The target was a SnoaL-like domain-containing protein from Subdoligranulum.

Target sequence: MNWKEIITAEDREQFLEAVQDLHDSCIVQAVYTPSTYVEENGAMQPINTHSQLVITLQQQILGGGRNTIDLRFEEIVLFRLFPRPPRYDSIIYDCTLLRRDGLFYWADFHTSRIDASFGSIDLSDPGKGAGTWVVAKKMFWKMEQTGWKRTPEG

Starting minibinder sequence: MDKKKLEQLLEDAEYDRNRFERYAKYFFKYSGGNPSDDEIQEIIRAFDEFVEAAIELEEYLNQ

Co-folded model of the target and the binder:
């Protein structure tokens, strides 16, 4: 399945409806690829303008089977990967996806207030705003269903 | 009036309205029209969050 870009509010609604706000999912992989490198001739290229983060989730489907959902964020401003302690469950109940000043704010948890939710994400205090989140300029998604399922309604 | 602030408040209210509609649709389909008490509370919570966004918009417009 090809990547779909989220550009408009309609794209965001299509994504959230298709993945049911990531309800009953968990993160199974995160891959961060910065754009920094050292050239073969030894020249340092230290500017991280075109970074990428891919988060892979698996979601339960009513009736059996699962969705595999990939989120790709590009031109990342900031992100936090919050690994839950081993004895705690890591089920995503729903997510947040906001757009402010040309940036996407995605989180694996929901907040009750849009402005307050991103004011509560304190990048210098990892105990605040528990969960995984990403702030990036571009966002893409794709979804693939695997395993057995019953025919969904609408 | 700050046009950017107004546009943000309108978008926030639309987001929460759409979220309420998605939750209601999803849990009613999952339950065959008979959602559990927990599912009902999630729908009510989504509705309450939309109402809060609408109130914030109204308060801004009445300044």
């Amino acid at each position: 399945m090809n990547w779909k870009e989220i550009i408009t509010a309609e794209d965001r609604e299509q994504f959230l409806e298709a993945v049911q706000d990531l309800h009953d999912s968990c993160i199974v992989q995160a891959v961060y690829t910065p754009s920094t490198y050292v050239e073969e001739n030894g020249a340092m290229q230290p500017i991280n303008t075109h970074s990428q983060l891919v988060i892979t989730l698996q979601q339960q489907i009513l009736g059996g089977g699962r969705n595999t959902i990939d989120l790709r964020f590009e031109e990342i401003v900031l992100f936090r990967l919050f690994p839950r302690p081993p004895r705690y469950d890591s089920i995503i109940y729903d997510c947040t996806l906001l757009r402010r000043d040309g940036l996407f704010y995605w989180a694996d948890f929901h907040t009750s207030r849009i402005d307050a939710s991103f004011g509560s994400i304190d990048l210098s205090d990892p105990g605040k705003g528990a969960g995984t989140w990403v702030v990036a300029k571009k966002m893409f998604w794709k979804m693939e269903q695997t395993g057995w399922k019953r025919t969904p309604e609408g | 009036m700050d046009k950017k602030k107004l546009e943000q408040l309108l978008e926030d209210a639309e987001y929460d309205r759409n979220r309420f509609e998605r939750y209601a649709k999803y849990f009613f389909k999952y339950s065959g029209g008979n959602p559990s008490d927990d599912e009902i509370q999630e729908i009510i919570r989504a509705f309450d969050e939309f109402v809060e966004a609408a109130i914030e918009l109204e308060e801004y417009l009445n300044q």

All structures and binding outcomes described here were predicted by computation rather than measured.

Against the target, p.Glu11Asp made for a better predicted binder. Position 11, in the binder's first helix, formed a salt bridge with target Arg12 as either residue, but aspartate holds its charge one carbon closer to the backbone. The pose shifted: binder Arg22 gained packing against target Glu13, while binder Glu56 lost its salt bridge to target Arg113. The shorter side chain may have let the helix sit more favorably. This design became the running best.

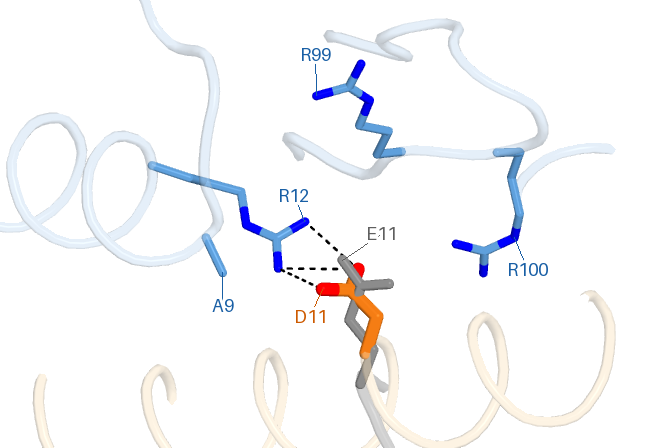
The p.Glu11Asp edit beside target Ala9, Arg12, Arg99 and Arg100, with the old side chain gray, the new one orange and target residues blue. Only one of the repeated predictions is pictured each time, with dashes for its possible hydrogen bonds; the text counts only contacts that most of the models share.

The p.Asn18Lys variant was predicted to leave the binder less able to bind the target. Lysine rested against target Glu13 as asparagine had, but formed no salt bridge despite their opposite charges. In the binder's second helix, Glu49 lost its packing on target His110. A nearby acid evidently did not guarantee that a new positive charge would help, and Asn18 stayed.

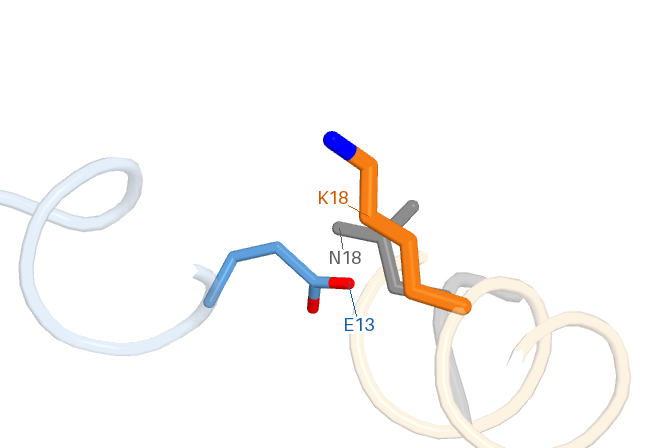
The p.Asn18Lys edit next to target Glu13.

Carrying p.Asp11Phe, the modelled complex appeared far less stable than the running best. No reliable binding pose emerged. Phenylalanine could not replace the aspartate's salt bridge with target Arg12, and its bulky ring probably fitted poorly in that charged spot. The edit was dropped.

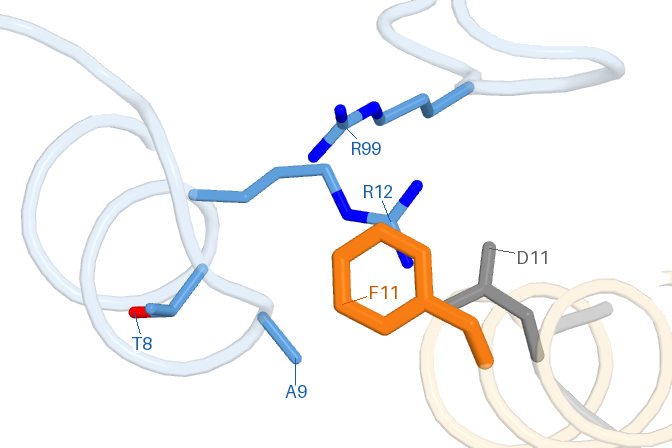
The p.Asp11Phe edit with target Thr8, Ala9, Arg12 and Arg99.

Together, p.Tyr15Phe and p.Arg45Lys were expected to weaken binding. Binder Tyr15 had packed against target Arg12, Leu16, Leu97 and Leu98, with a hydrogen bond to the backbone of Leu97, in a strand. Phenylalanine, lacking the hydroxyl, lost both the bond and the packing on Leu97. Position 45, in the binder's second helix, made no lasting contact as either residue. Position 15 was therefore the likelier cause, though this pair could not prove it. Neither edit was kept.

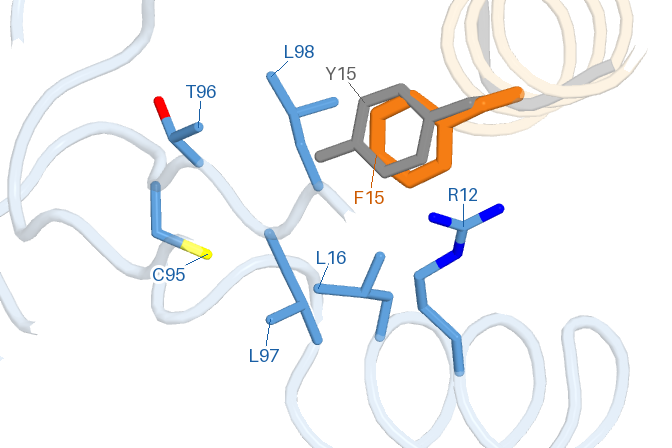
The p.Tyr15Phe edit among target Arg12, Leu16, Cys95, Thr96, Leu97 and Leu98.

Next came p.Tyr15Phe alone, and predicted affinity for the target worsened. The backbone hydrogen bond was again missing, and the ring now packed only on target Arg12 and Leu16. Binder Glu56 regained its salt bridge to target Arg113, without making up the loss. This isolated edit suggested that the tyrosine hydroxyl anchored the ring against the target's strand, so Tyr15 was retained.

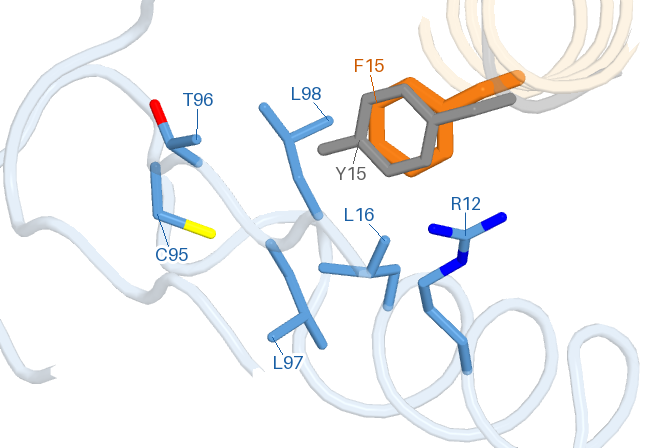
The p.Tyr15Phe edit on its own, with target Arg12, Leu16 and Cys95 through Leu98.

Against the target, p.Asp12Trp with p.Asp16Tyr made for a better binder in the predictions. At binder position 12, a salt bridge with target Arg100 gave way to tryptophan packing on target Leu98 and Arg100 and hydrogen bonding to the backbone of Arg99. Binder Asp16 had made no lasting contact, whereas tyrosine packed on target Leu98 and Ser112 and hydrogen bonded to the backbone of Thr111 and Ser112. Binder Asp11 also gained a backbone hydrogen bond with target Arg12. Both aromatics can cover nonpolar surface while offering a polar group, which plausibly suited this patch. Their separate shares were unknown, and both entered the running best.

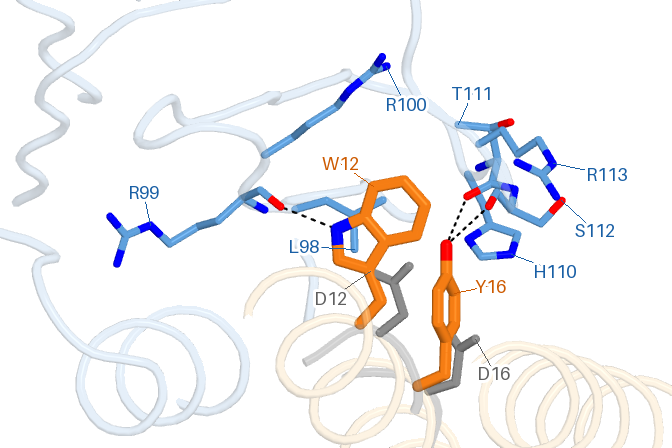
The p.Asp12Trp and p.Asp16Tyr edits beside target Leu98 through Arg100 and His110 through Arg113.

The variant combining p.Asp11Gln, p.Glu14Phe and p.Arg22Asn was predicted to be much less able to bind the target. It had no dependable pose. Binder Glu14 had only grazed target Ala9, but Asp11 had paired with target Arg12, and Arg22 had bridged to target Glu13 and Asp21 while packing on Glu13, Leu16 and Glu17. Neutral amides could not reproduce those salt bridges, although no single edit could be blamed. All were discarded.

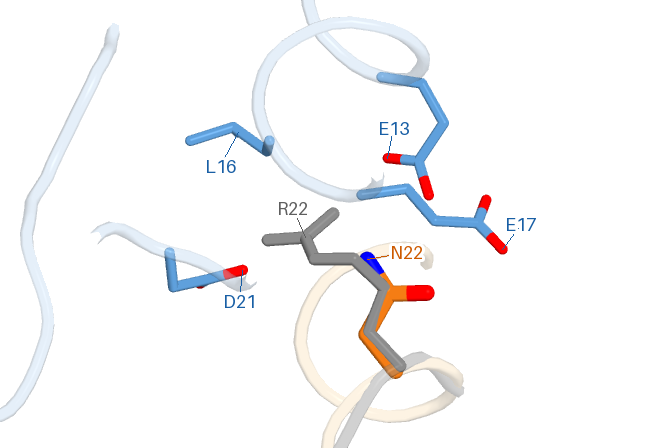
The p.Arg22Asn edit overlaid on the earlier design's pose, with target Glu13, Leu16, Glu17 and Asp21.

Carrying p.Asp11Gln and p.Asn18Arg, the computed complex appeared far less stable than the running best. The binder found no convincing placement. Glutamine removed the charge that had paired with target Arg12, and arginine put a long, positive side chain where asparagine had lain against target Glu13. Both positions had already proved sensitive, so either edit could have contributed, and neither was kept.

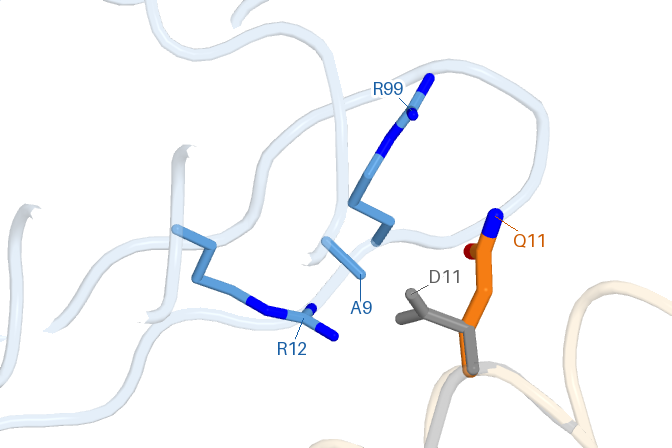
The p.Asp11Gln edit superimposed on the earlier design's pose, near target Ala9, Arg12 and Arg99.

The edit p.Trp12Glu was expected to leave binding about as it was. Glutamate traded the tryptophan's packing and its hydrogen bond to the backbone of target Arg99 for a salt bridge with target Arg100. Binder Asp11 lost its backbone hydrogen bond with target Arg12. An arginine can partner either an aromatic ring or an acid, and the options seemed comparable here. This hinted that binder Tyr16 had supplied much of the earlier gain, though it was never tested alone. Trp12 remained in the running best.

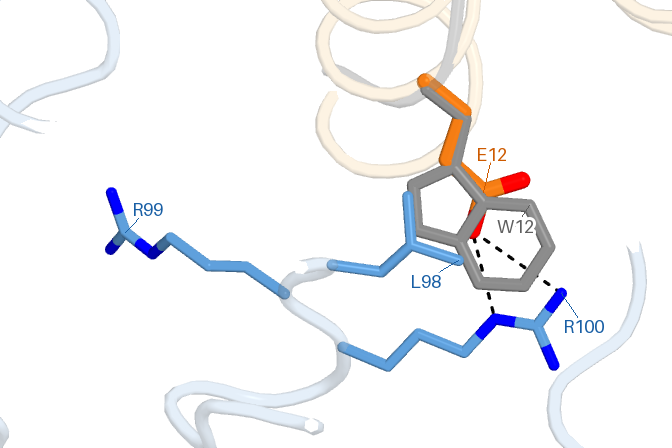
The p.Trp12Glu edit facing target Leu98, Arg99 and Arg100.

The next design introduced p.Lys4Gln, p.Gln8Asp and p.Leu10Lys, and computed affinity for the target improved. Near the start of the binder's first helix, Gln4 packed on target Asp101, where lysine had held no stable contact in the running best. Binder Asp8 kept the packing on target Arg100 and added a hydrogen bond to the backbone of Asp101, although this brought like charges close together. Position 10 made no lasting contact before or after. A closer fit to the target's loop may have outweighed the repulsion, but no edit was isolated. All three were carried forward.

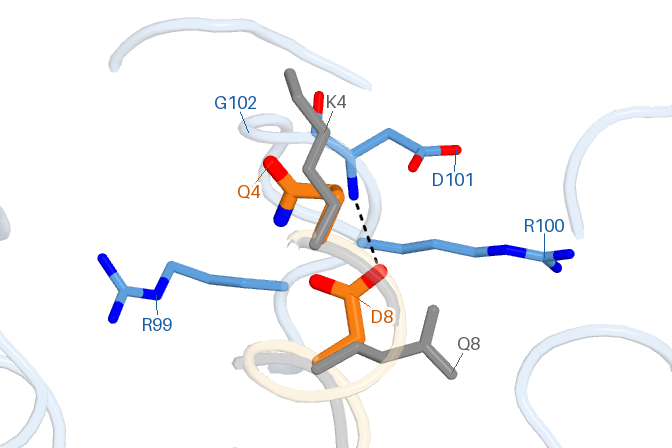
The p.Gln8Asp and p.Lys4Gln edits alongside target Arg99, Arg100, Asp101 and Gly102.

Against the target, p.Tyr60Phe made for an essentially unchanged predicted binder. Neither ring, near the end of the binder's second helix, engaged the target consistently, so the hydroxyl had no interface role to lose. Binder Asp11 gained packing and a hydrogen bond to the backbone at target Arg99, with no evident benefit. Tyr60 stayed.

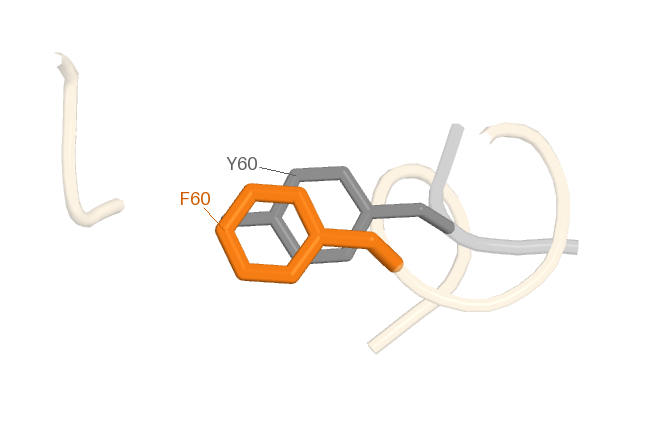
The p.Tyr60Phe edit, with no target residue near enough to be drawn.

The p.Asp11Glu variant was modelled as leaving the binder far less able to bind the target. Glutamate kept the salt bridge with target Arg12 but lost the backbone hydrogen bond there. Binder Trp12 also lost its bond to the backbone of target Arg99, and binder Tyr15 its packing on target Leu16. Since the charge was the same, the extra length probably disturbed the seating of neighboring residues. This agreed with the first design, and Asp11 was retained.

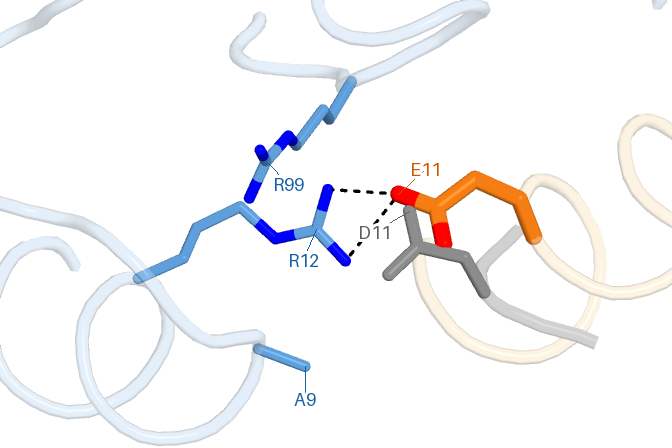
The p.Asp11Glu edit near target Ala9, Arg12 and Arg99.

Carrying p.Arg22Leu, the predicted complex appeared much less stable than the running best. No trustworthy pose was obtained. The binder's arginine had done double duty, laying its long side chain against target Glu13, Leu16 and Glu17 while forming salt bridges with Glu13 and Asp21. Leucine offered nonpolar surface without the reach or charge, which this acidic patch apparently required. Arg22 stayed.

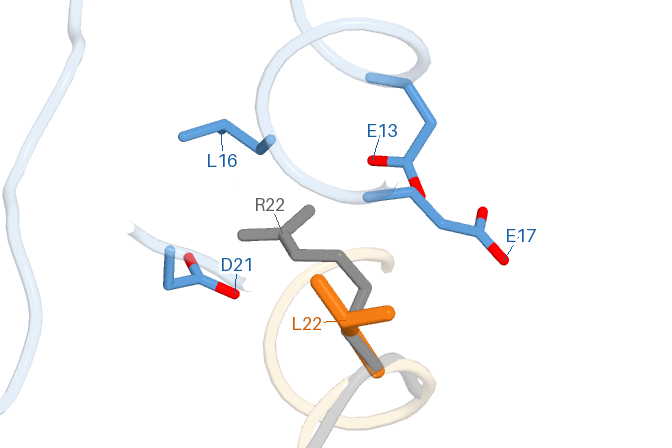
The p.Arg22Leu edit placed on the earlier design's pose, with target Glu13, Leu16, Glu17 and Asp21.

In combination, p.Tyr15Lys, p.Arg22Tyr and p.Glu42Arg were expected to weaken binding greatly. The pose became uncertain. Lysine removed the binder ring that had packed among the target's leucines and hydrogen bonded to the backbone of Cys95 and Leu97, while tyrosine at position 22 removed the charge serving target Glu13 and Asp21. Binder Glu42 had no persistent contact in the running best. Earlier single edits made positions 15 and 22 the likelier culprits, and the whole set was dropped.

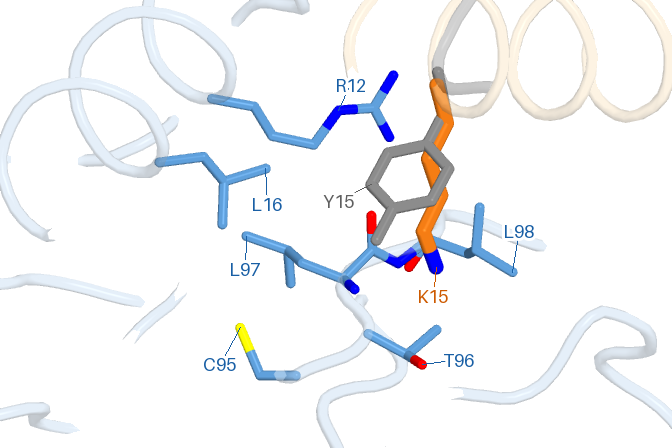
The p.Tyr15Lys edit overlaid on the earlier design's pose, among target Arg12, Leu16 and Cys95 through Leu98.

With p.Lys25His, predicted affinity for the target was roughly maintained. Binder Lys25 had formed a salt bridge with target Glu17, and histidine made no lasting contact in its place. That bridge therefore seemed to contribute little, perhaps because water competed for it. With no clear gain, the running best kept Lys25.

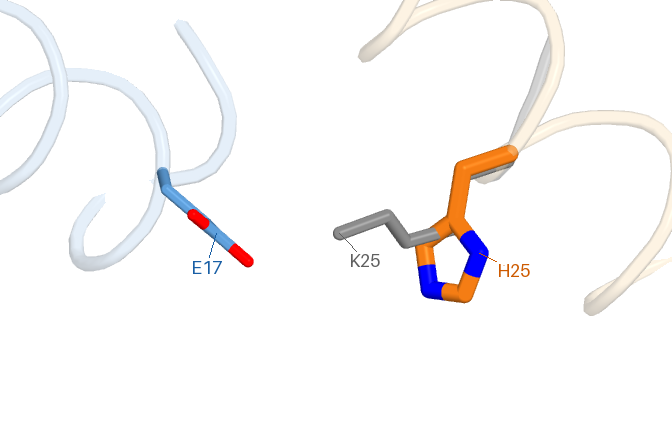
The p.Lys25His edit beside target Glu17.

Against the target, p.Phe27Ala made for a better modelled binder. The phenylalanine, late in the binder's first helix, had only brushed target Tyr93, and alanine had no stable contact. Elsewhere, binder Arg19 gained a hydrogen bond to target His110. Removing a bulky, little-used ring may have let the binder settle, but the contacts did not fully explain the gain. This design became the running best.

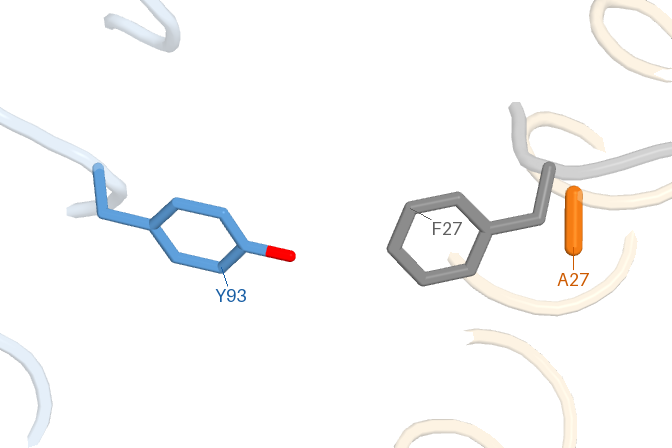
The p.Phe27Ala edit near target Tyr93.

The variant with p.Gln4Lys, p.Asp8Ile and p.Tyr26Met was predicted to be far less able to bind the target. It could not be placed with confidence. Binder Gln4 had packed on target Asp101, and isoleucine could not offer the side-chain hydrogen bonding available to Asp8 at that loop. Methionine removed a binder ring that had packed on target Gln20 and hydrogen bonded to Asp21. Both ends of the helix's binding face changed at once, leaving the cause unresolved. None of the edits was adopted.

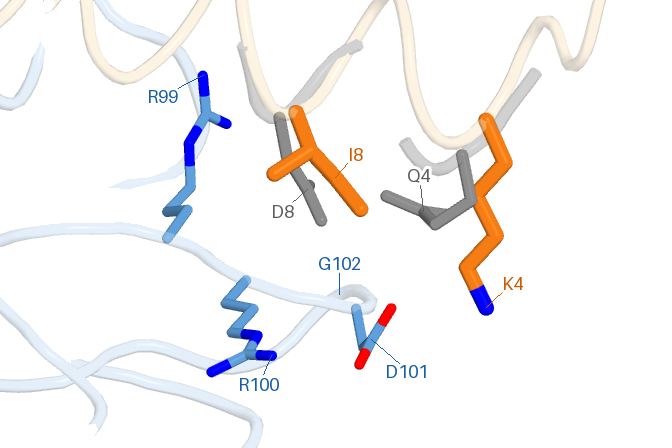
The p.Asp8Ile and p.Gln4Lys edits superimposed on the earlier design's pose, with target Arg99 through Gly102.

Carrying p.Gln4Asn, p.Asp11Ile and p.Tyr15Ser, the modelled complex appeared far less stable than the running best. No credible pose remained. Asparagine shortened the binder side chain touching target Asp101, and isoleucine could not sustain the salt bridges that Asp11 by then made with target Arg12 and Arg99. Serine kept a hydroxyl at position 15, but lacked the ring that had carried it to the backbone of target Leu97. The changes at 11 and 15 probably mattered most, and all three were rejected.

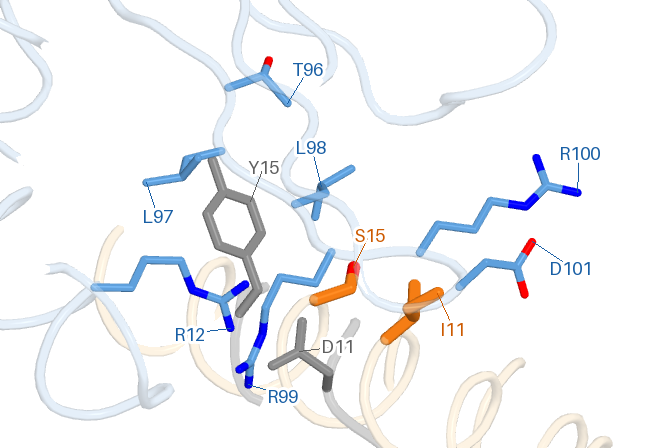
The p.Tyr15Ser and p.Asp11Ile edits laid over the earlier design's pose, with target Arg12 and Thr96 through Asp101.

The pair p.Arg22Gln and p.Glu49His was expected to weaken binding sharply. The binding pose could not be resolved. Glutamine, though polar, lacked the charge for salt bridges with target Glu13 and Asp21. Histidine replaced a second-helix glutamate that had hydrogen bonded to target His110 and packed on His110 and Ser112. The result fitted the other replacements of binder Arg22, so it revealed little about position 49 itself. Neither edit was kept.

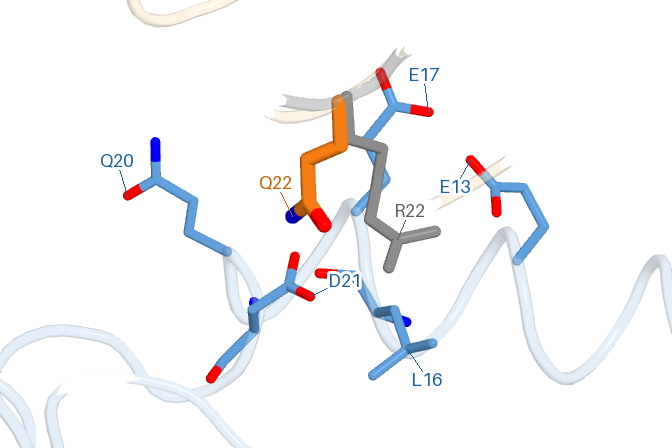
The p.Arg22Gln edit overlaid on the earlier design's pose, near target Glu13, Leu16, Glu17, Gln20 and Asp21.

The overall best design carried p.Lys4Gln, p.Gln8Asp, p.Leu10Lys, p.Glu11Asp, p.Asp12Trp, p.Asp16Tyr and p.Phe27Ala. It was predicted to bind far better than the starting design, with a confidently modelled interface.

Final sequence: MDKQKLEDLKDWAEYYRNRFERYAKYAFKYSGGNPSDDEIQEIIRAFDEFVEAAIELEEYLNQ

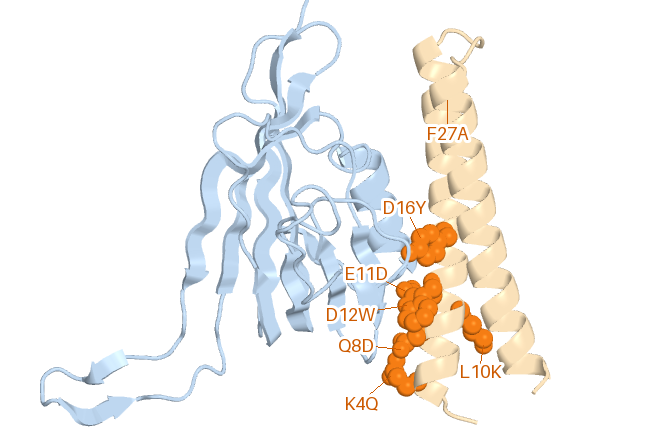
The whole final complex, with the target pale blue, the binder pale orange and side chains that differ from the start shown as orange spheres.

The predictions favored a binder whose first helix carried most of the interface, with the clearest needs at three positions. Position 11 called for a short acid, aspartate, facing target Arg12 and Arg99. Position 15 called for tyrosine, with its ring on target Arg12, Leu16, Leu97 and Leu98 and its hydroxyl at the strand's backbone. Position 22 called for arginine, long and positive enough to pair with target Glu13 and Asp21.

Around these, the favored binder had Tyr16 against target Leu98 and Ser112, tryptophan or glutamate at position 12 beside target Arg100, and a small residue at 27. Binder Gln4 and Asp8, at the target's Asp101 loop, were supported only as a group with Lys10. Binder Arg19, Tyr23, Tyr26, Tyr30, Glu42 and Glu49 added contacts whose individual worth was untested, while positions 25 and 60 tolerated the substitutions tried. The predictions argued against lengthening or neutralizing binder Asp11, removing the hydroxyl or ring of Tyr15, placing a long positive side chain at 18, and replacing Arg22 with anything uncharged.